The target was an OmpA family protein from bacteria, possibly a single domain of it.

Target sequence: MAKNPAWKLSVEGHTDNIGGAASNQDLSARRAAAVRQALVGGHHVAADRLTPAGFGASRPKETNDTLEGRARNRRVELVRQPGE

Starting binder sequence: SGEMRITLYYDERGRTTLEVRFPREREDGRLVDRYYLARLDPDRPGAAELLGERVIPADSPERPRPDEPPAEPVPEHPSREARRFLALARLFQ

The predicted pose of the binder on its target:
């Protein structure tokens, strides 16, 4: 990690499908921003290495038809960006 | 996949579970995925609760449950990976 100065991460926010699309988009964006701020504010990661994005309920990783699936969809993921 | 993955899960009560996966580690002649989980409580800053370590064969469909994971004791002398996980958990408080 310390030997890759070009690395960047997407901080991707997600919700389950409960609630409205607009409120889920806003919630997921706020989750992503909060995670980014925690990492930047702790002086551990430069701000330009982290790009926050909210996806609302549009990118489920599990089914939304079960409690367990919805629990796994309510998440923020740190995802490696392709290098430039 | 073949890279470390960091995920935060959110429950309906406002608690957050941090999950770090170290995939495809070789252990005792086979490949495993190693997971570390901690509960983060926004009402109790600095009090991350280590939920434990899970070692799952790499070809298994099993996944740790983020809401009510079973706890395995942390070894008396935590590995480098476990120490890295604990340090990461503190960043999210």
């Amino acid at each position: 990690m310390a030997k890759n100065p070009a690395w960047k991460l997407s901080v991707e926010g997600h919700t389950d499908n409960i609630g409205g699309a607009a409120s889920n988009q806003d919630l997921s964006a706020r989750r992503a921003a909060a995670v980014r701020q925690a990492l930047v504010g702790g002086h551990h990661v430069a701000a330009d290495r982290l790009t926050p994005a909210g996806f609302g309920a549009s990118r489920p990783k599990e089914t939304n038809d079960t409690l367990e699936g919805r629990a796994r969809n309510r998440r923020v993921e740190l995802v490696r960006q392709p290098g430039e | 996949s073949g890279e470390m993955r960091i995920t935060l899960y959110y429950d309906e009560r406002g608690r957050t579970t941090l999950e770090v996966r170290f995939p495809r580690e070789r252990e005792d002649g086979r490949l495993v995925d190693r997971y570390y989980l901690a509960r983060l409580d926004p009402d109790r800053p600095g009090a991350a609760e280590l939920l434990g370590e899970r070692v799952i064969p790499a070809d298994s469909p099993e996944r740790p449950r983020p809401d009510e994971p079973p706890a395995e004791p942390v070894p008396e002398h935590p590995s480098r990976e476990a120490r890295r996980f604990l340090a990461l958990a503190r960043l999210f408080q």

All structures and effects on binding described here were computed, and none was measured.

Trial 1 introduced V20T and P23E into the starting binder, and the pair came out ahead in the prediction. Both positions lie on the binder's second strand, where neither Val20 nor Pro23 had held a lasting contact with the target. Thr20 made none either, and Glu23 only grazed target Arg80. The binder settled into a different position, however. Its Gly2 and Met4 formed backbone hydrogen bonds with target Arg80, and Met4 rested against target Leu9. In exchange, binder Pro64 and Pro66 let go of target Arg72, and binder Leu91 left target Leu39. Removing a proline may have let the binder's sheet pair further along the target's strand, though neither substitution was tested alone. Both were carried forward.

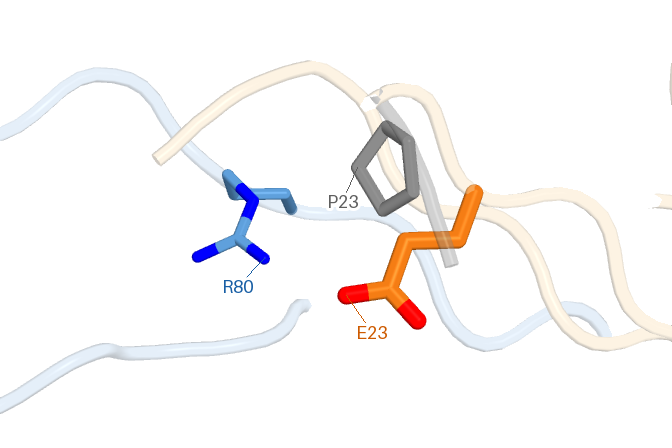
P23E near target Arg80, with the old binder laid onto the new pose, the old side chain in gray, the new one in orange and target residues in blue. Dashes in these pictures mark polar contacts in a single prediction; the discussion ignores those that don't recur across predictions.

Trial 2 combined I6L and E12Q, and predicted binding was reduced relative to the best design so far. On the binder's first strand, Leu6 kept the backbone hydrogen bond and side-chain packing that Ile6 had with target Leu78. In the following loop, Gln12 brushed target Arg74 as Glu12 had. Elsewhere, binder Met4 lost target Leu9, and binder Asp67 gave up a salt bridge to target Lys61 while coming to lie against Arg72. Isoleucine's branched side chain suits a strand better than leucine's, which may have mattered, but the two effects could not be separated. The pair was dropped.

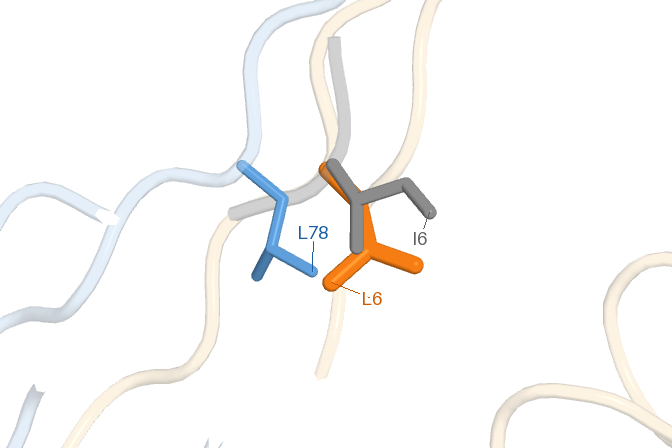
I6L beside target Leu78.

In trial 3, Y10Q was strongly disfavored by the calculation. Tyr10, on the binder's first strand, had lain against target Arg31, Arg74, Arg75 and Val76 and made backbone hydrogen bonding with Arg74. Gln10 held no consistent contact at all. The salt bridge from binder Glu68 to target Arg72 also disappeared, as did the contact of binder Leu88 with target His43. A broad aromatic ring can rest along arginine side chains, and a slimmer, polar glutamine probably could not anchor this end of the strand. Tyr10 stayed.

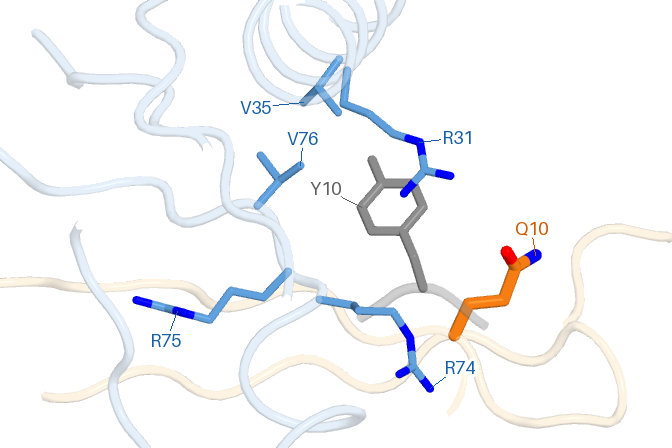
Y10Q among target Arg31, Val35, Arg74, Arg75 and Val76.

With I6P, in trial 4, the binder was predicted to bind much more weakly. Pro6 still touched target Leu78 but lacked the backbone hydrogen bond Ile6 had made to it. The binder moved, losing the bonds from its Gly2 and Met4 to target Arg80 and the contact of Met4 with target Leu9. Proline has no amide hydrogen to donate and restricts the backbone, so it likely disturbed the pairing of the two strands. Ile6 was retained.

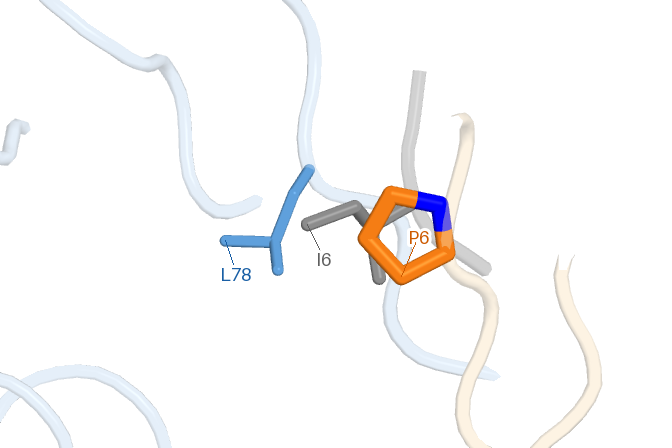
I6P next to target Leu78.

Trial 5 made the single substitution L88M, and predicted binding improved. Position 88 lies on the binder's helix, where leucine had leaned on target His43. Methionine did the same, so the contacts did not explain the gain. Its unbranched, flexible side chain may simply have fitted the histidine ring better. The design carrying V20T, P23E and L88M became the best design so far.

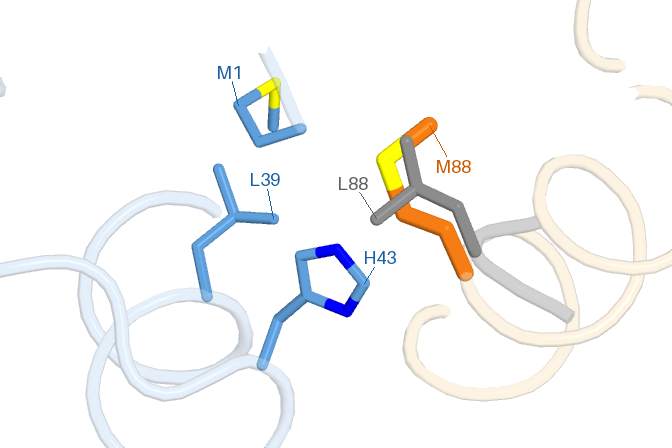
L88M with target Met1, Leu39 and His43.

Trial 6 paired Y9F with E49P and fell far behind in the prediction. Tyr9, on the binder's first strand, had hydrogen-bonded to target Lys61 and nestled against Lys61, Arg72 and Arg75. Glu49, on the fourth strand, had no regular contact with the target. After the substitutions, the binder could not be placed reliably. Phenylalanine lacks tyrosine's hydrogen-bonding hydroxyl, while a proline in a strand could upset the binder's own fold. Either might have been responsible, and neither was kept.

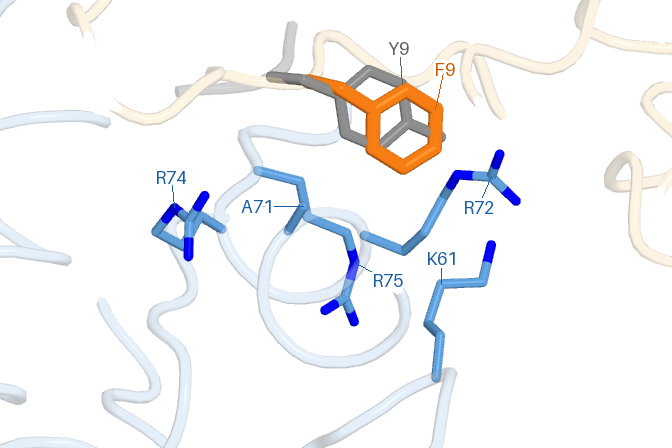
Y9F with target Lys61, Ala71, Arg72, Arg74 and Arg75.

Trial 7 tested D11E, which the calculation disfavored heavily. Asp11, in the loop just after the binder's first strand, had only skimmed target Arg31 and Arg74, yet with Glu11 no dependable arrangement of the complex emerged. Such light contacts did not account for so large a loss. The charge was the same, which pointed to side-chain length or the shape of the loop. The substitution was discarded.

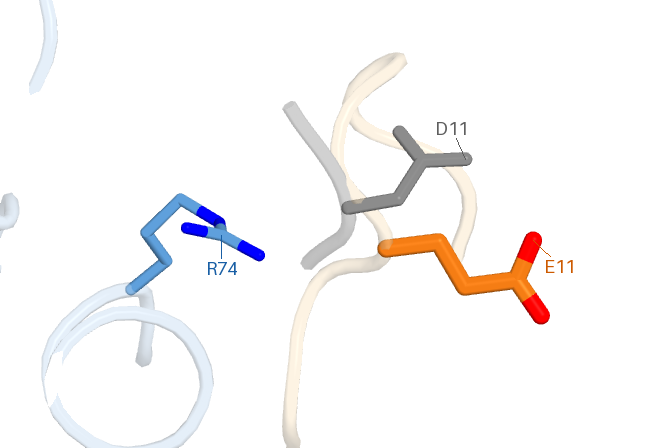
D11E near target Arg74.

D11N followed in trial 8 and left predicted binding essentially unchanged. Asn11 made the same faint contacts with target Arg31 and Arg74 as Asp11, so the negative charge appeared dispensable. Aspartate and asparagine are similar in size, and both often stabilize turns by bonding to the nearby backbone, which the longer glutamate does less well. That would fit both results at this position. Asp11 remained.

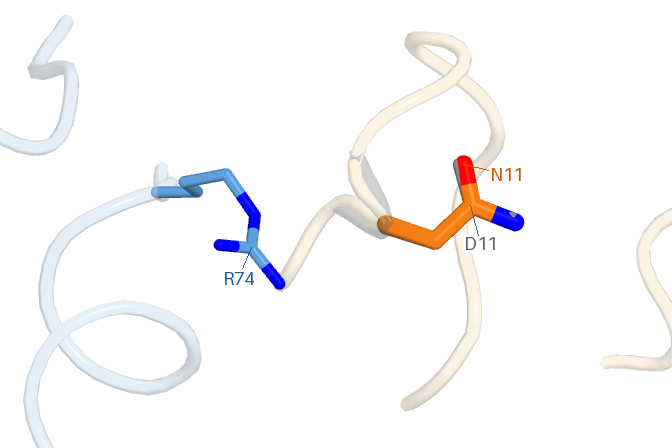
D11N near target Arg74.

Trial 9 applied I6P again, now with Met88 present, and it came out far behind the best design so far in the prediction. This time Pro6 kept a backbone hydrogen bond with target Leu78, as its carbonyl can still accept one, along with the side-chain contact. Binder Met4 nevertheless lost its hydrogen bond to target Arg80 and its packing against Arg80 and Leu9. In both proline trials, then, the start of the binder's strand came loose, suggesting that the cost reached beyond a single bond at position 6. Ile6 again stayed.

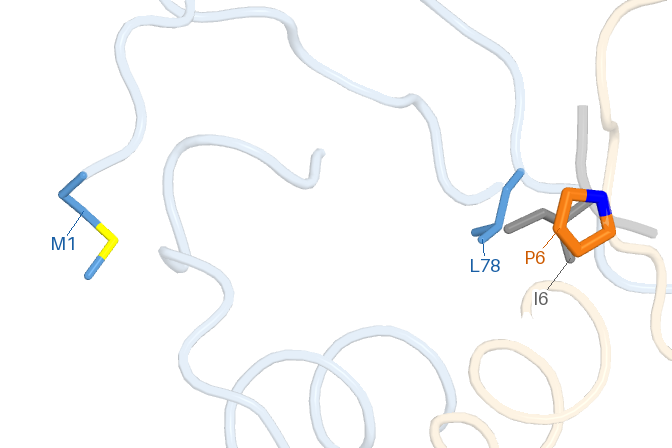
I6P with target Met1 and Leu78.

In trial 10, E12R and R84E together made no appreciable difference to predicted binding. Arg12 had the same marginal contact with target Arg74 as Glu12, despite the reversed charge. Position 84, on the binder's helix, did not engage the target as either arginine or glutamate. Unless the two effects cancelled, charge mattered little at these peripheral sites. The pair was not adopted.

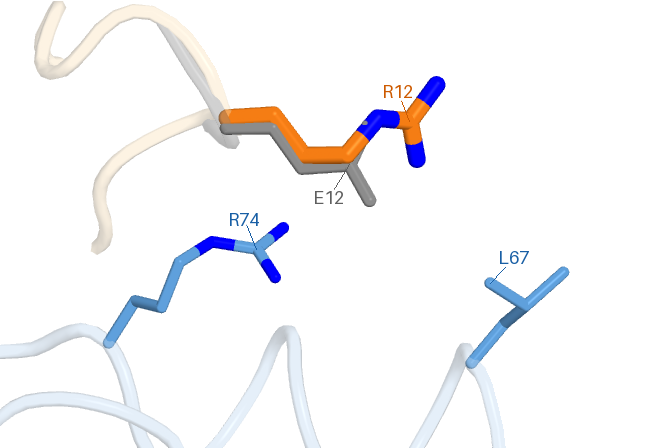
E12R with target Leu67 and Arg74.

Trial 11 shortened two binder glutamates with E3D and E12D, and predicted binding was sharply reduced. Glu3, just before the first strand, had lightly touched target Arg80 and Pro82, whereas Asp3 reached only Arg80. Asp12 grazed target Arg74 as before. These small differences left the size of the loss unexplained. Aspartate's different backbone preferences might have affected either end of the strand, but neither substitution was isolated. Both glutamates were kept.

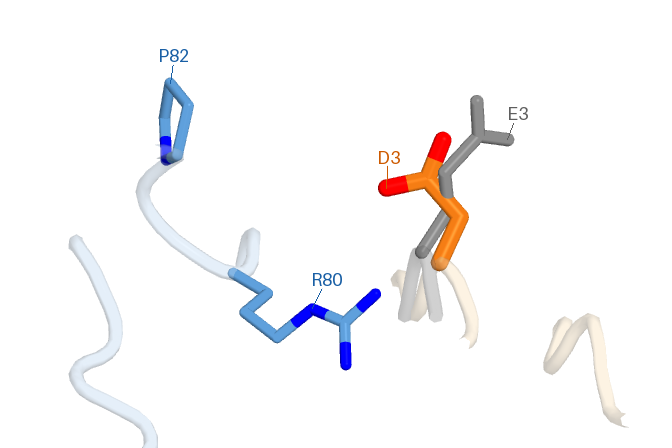
E3D beside target Arg80 and Pro82.

The calculation went strongly against L91Y in trial 12. Leu91, near the end of the binder's helix, had sat against target Gly42 and His43. Tyr91 kept those contacts and added a hydrogen bond to the backbone of Gly42, so the contacts alone gave no reason for the decline. The larger, rigid ring may have fitted poorly where the two helices met. An extra hydrogen bond was evidently no guarantee of a better prediction, and Leu91 stayed.

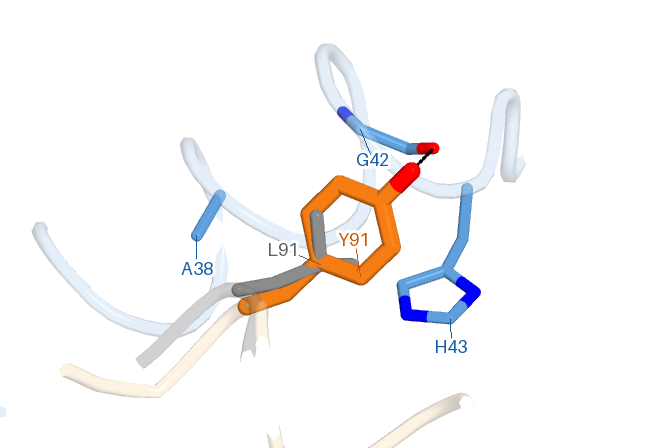
L91Y with target Ala38, Gly42 and His43.

Trial 13, M88R, gave a binder predicted to bind more weakly. Arg88 still lay against target His43, as methionine had. Both side chains are long and flexible, but arginine ends in a charged group that is costly to shield from water, and it gained no salt bridge here. Taken with the earlier leucine result, this suggested that the site preferred a side chain both pliable and nonpolar. Met88 was retained.

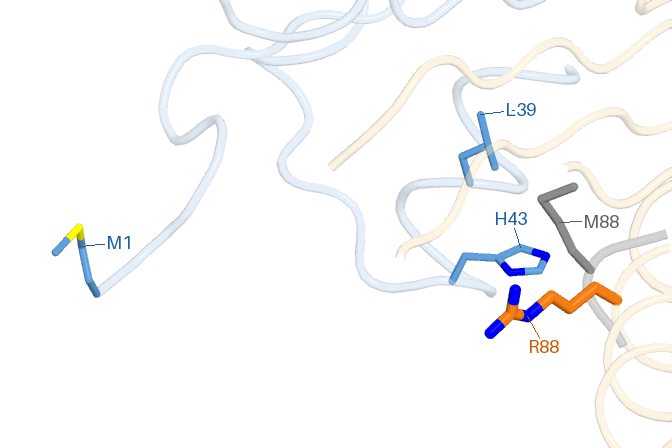
M88R with target Met1, Leu39 and His43.

Y10E and F92K were made together in trial 14, and the design trailed by a wide margin in the prediction. Binder Tyr10 had rested on target Arg31, Arg74, Arg75 and Val76, while Phe92, on the binder's helix, had covered target Val35, Ala38 and Leu39. With both rings replaced by charged side chains, no trustworthy placement was found. Glutamate might seem a match for the arginines, but like glutamine it lacks tyrosine's flat surface, and lysine is poorly suited to a hydrophobic patch. The share of each was unknown, and both were dropped.

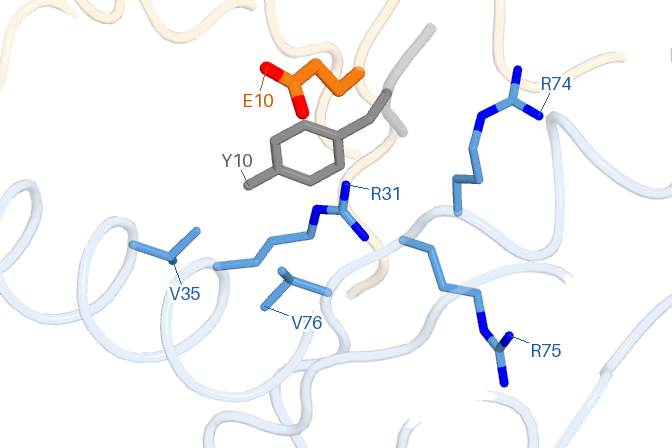
Y10E among target Arg31, Val35, Arg74, Arg75 and Val76.

Trial 15 reversed a charge with R65E and came out about level in the prediction. Arg65, in a long binder loop, had formed a salt bridge with target Glu62 while sitting close to the like-charged Lys61. Glu65 had no persistent target contact, and binder Met88 picked up a contact with target Met1. Losing an attraction and a repulsion together may have roughly balanced out. Arg65 remained.

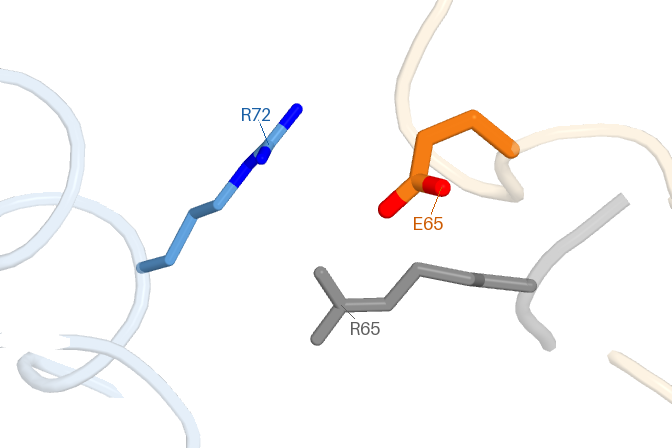
R65E with target Arg72, the old binder laid onto the new pose.

Trial 16 placed two isoleucines on the binder's helix, M88I and F92I, and predicted binding was greatly reduced. Ile88 kept target His43 and also reached Leu39. Ile92 touched only target Val35, giving up Phe92's contacts with Ala38 and Leu39. A new salt bridge between binder Glu23 and target Arg80 did not make up the difference. The smaller side chain at 92 probably left the hydrophobic patch less well covered, and isoleucine is also less suited to helices than methionine, so either substitution could have contributed. Neither was carried forward.

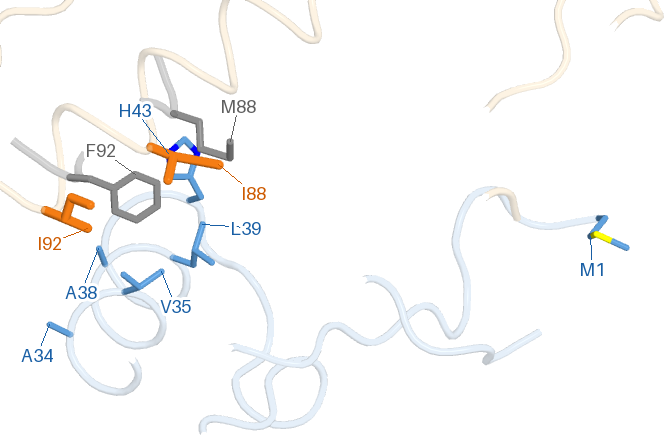
F92I and M88I with target Met1, Ala34, Val35, Ala38, Leu39 and His43.

In trial 17, Y9E was predicted to bind far more weakly than the best design so far. Glu9 formed salt bridges with target Lys61 and Arg72 and still lay against Arg72, but it lost Tyr9's packing against Lys61 and Arg75. Exposed salt bridges often yield little because water competes for the charges. The tyrosine, offering both a ring and a hydrogen bond, apparently served this basic patch better than an opposite charge did. Tyr9 was kept.

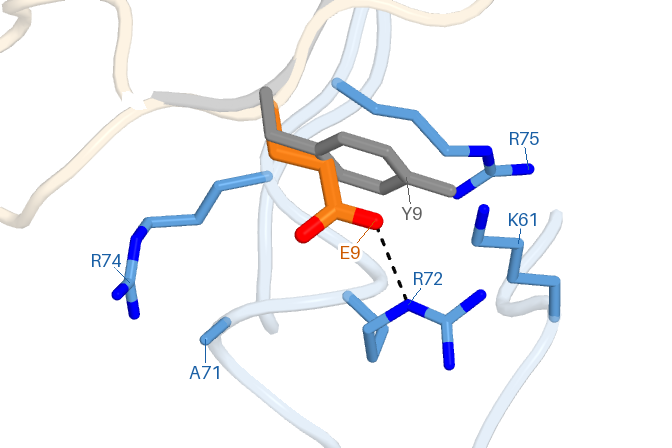
Y9E with target Lys61, Ala71, Arg72, Arg74 and Arg75.

The best design overall was the one from trial 5, carrying V20T, P23E and L88M. It came out far ahead of the starting binder in the prediction, and its interface was modelled with confidence.

Final binder sequence: SGEMRITLYYDERGRTTLETRFEREREDGRLVDRYYLARLDPDRPGAAELLGERVIPADSPERPRPDEPPAEPVPEHPSREARRFLAMARLFQ

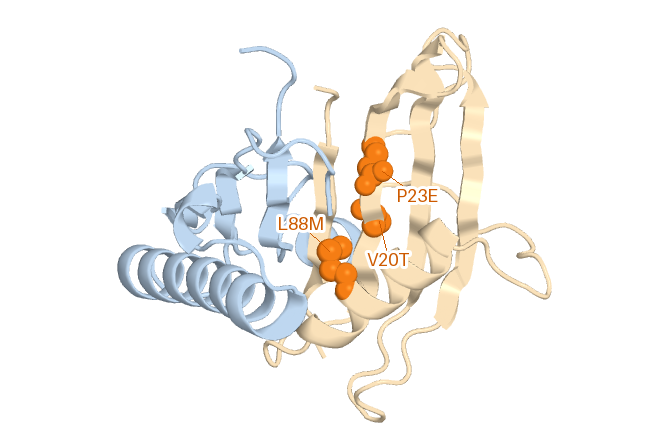
The final complex, with the target in pale blue, the binder in pale orange and the side chains that differ from the start as orange spheres.

The predictions favored a binder whose first strand paired with the target's strand from Arg74 to Arg80, through the backbone of binder Gly2, Met4, Ile6, Leu8 and Tyr10. Hydrophobic side chains supported that pairing, with Met4 against target Leu9, Ile6 against Leu78 and Leu8 against Val35. Proline at position 6 was consistently disfavored. Tyrosine was preferred at binder positions 9 and 10, against the target's lysine and arginine side chains, and neither glutamate at 9 nor glutamine at 10 could replace it. Position 11 suited a short aspartate or asparagine rather than glutamate.

On the binder's helix, the calculations favored flexible, nonpolar methionine at 88 against target His43, leucine rather than tyrosine at 91 against Gly42 and His43, and probably a large aromatic residue at 92 over Val35, Ala38 and Leu39. Salt bridges from binder Arg5 to target Glu77, Asp67 to Lys61 and Arg72, and Glu68 to Arg72 completed the modelled interface, although those positions were not varied. Peripheral charge changes could be tolerated, as at 65, while the predictions argued against disrupting the paired backbone or trading aromatic and hydrophobic packing for charge.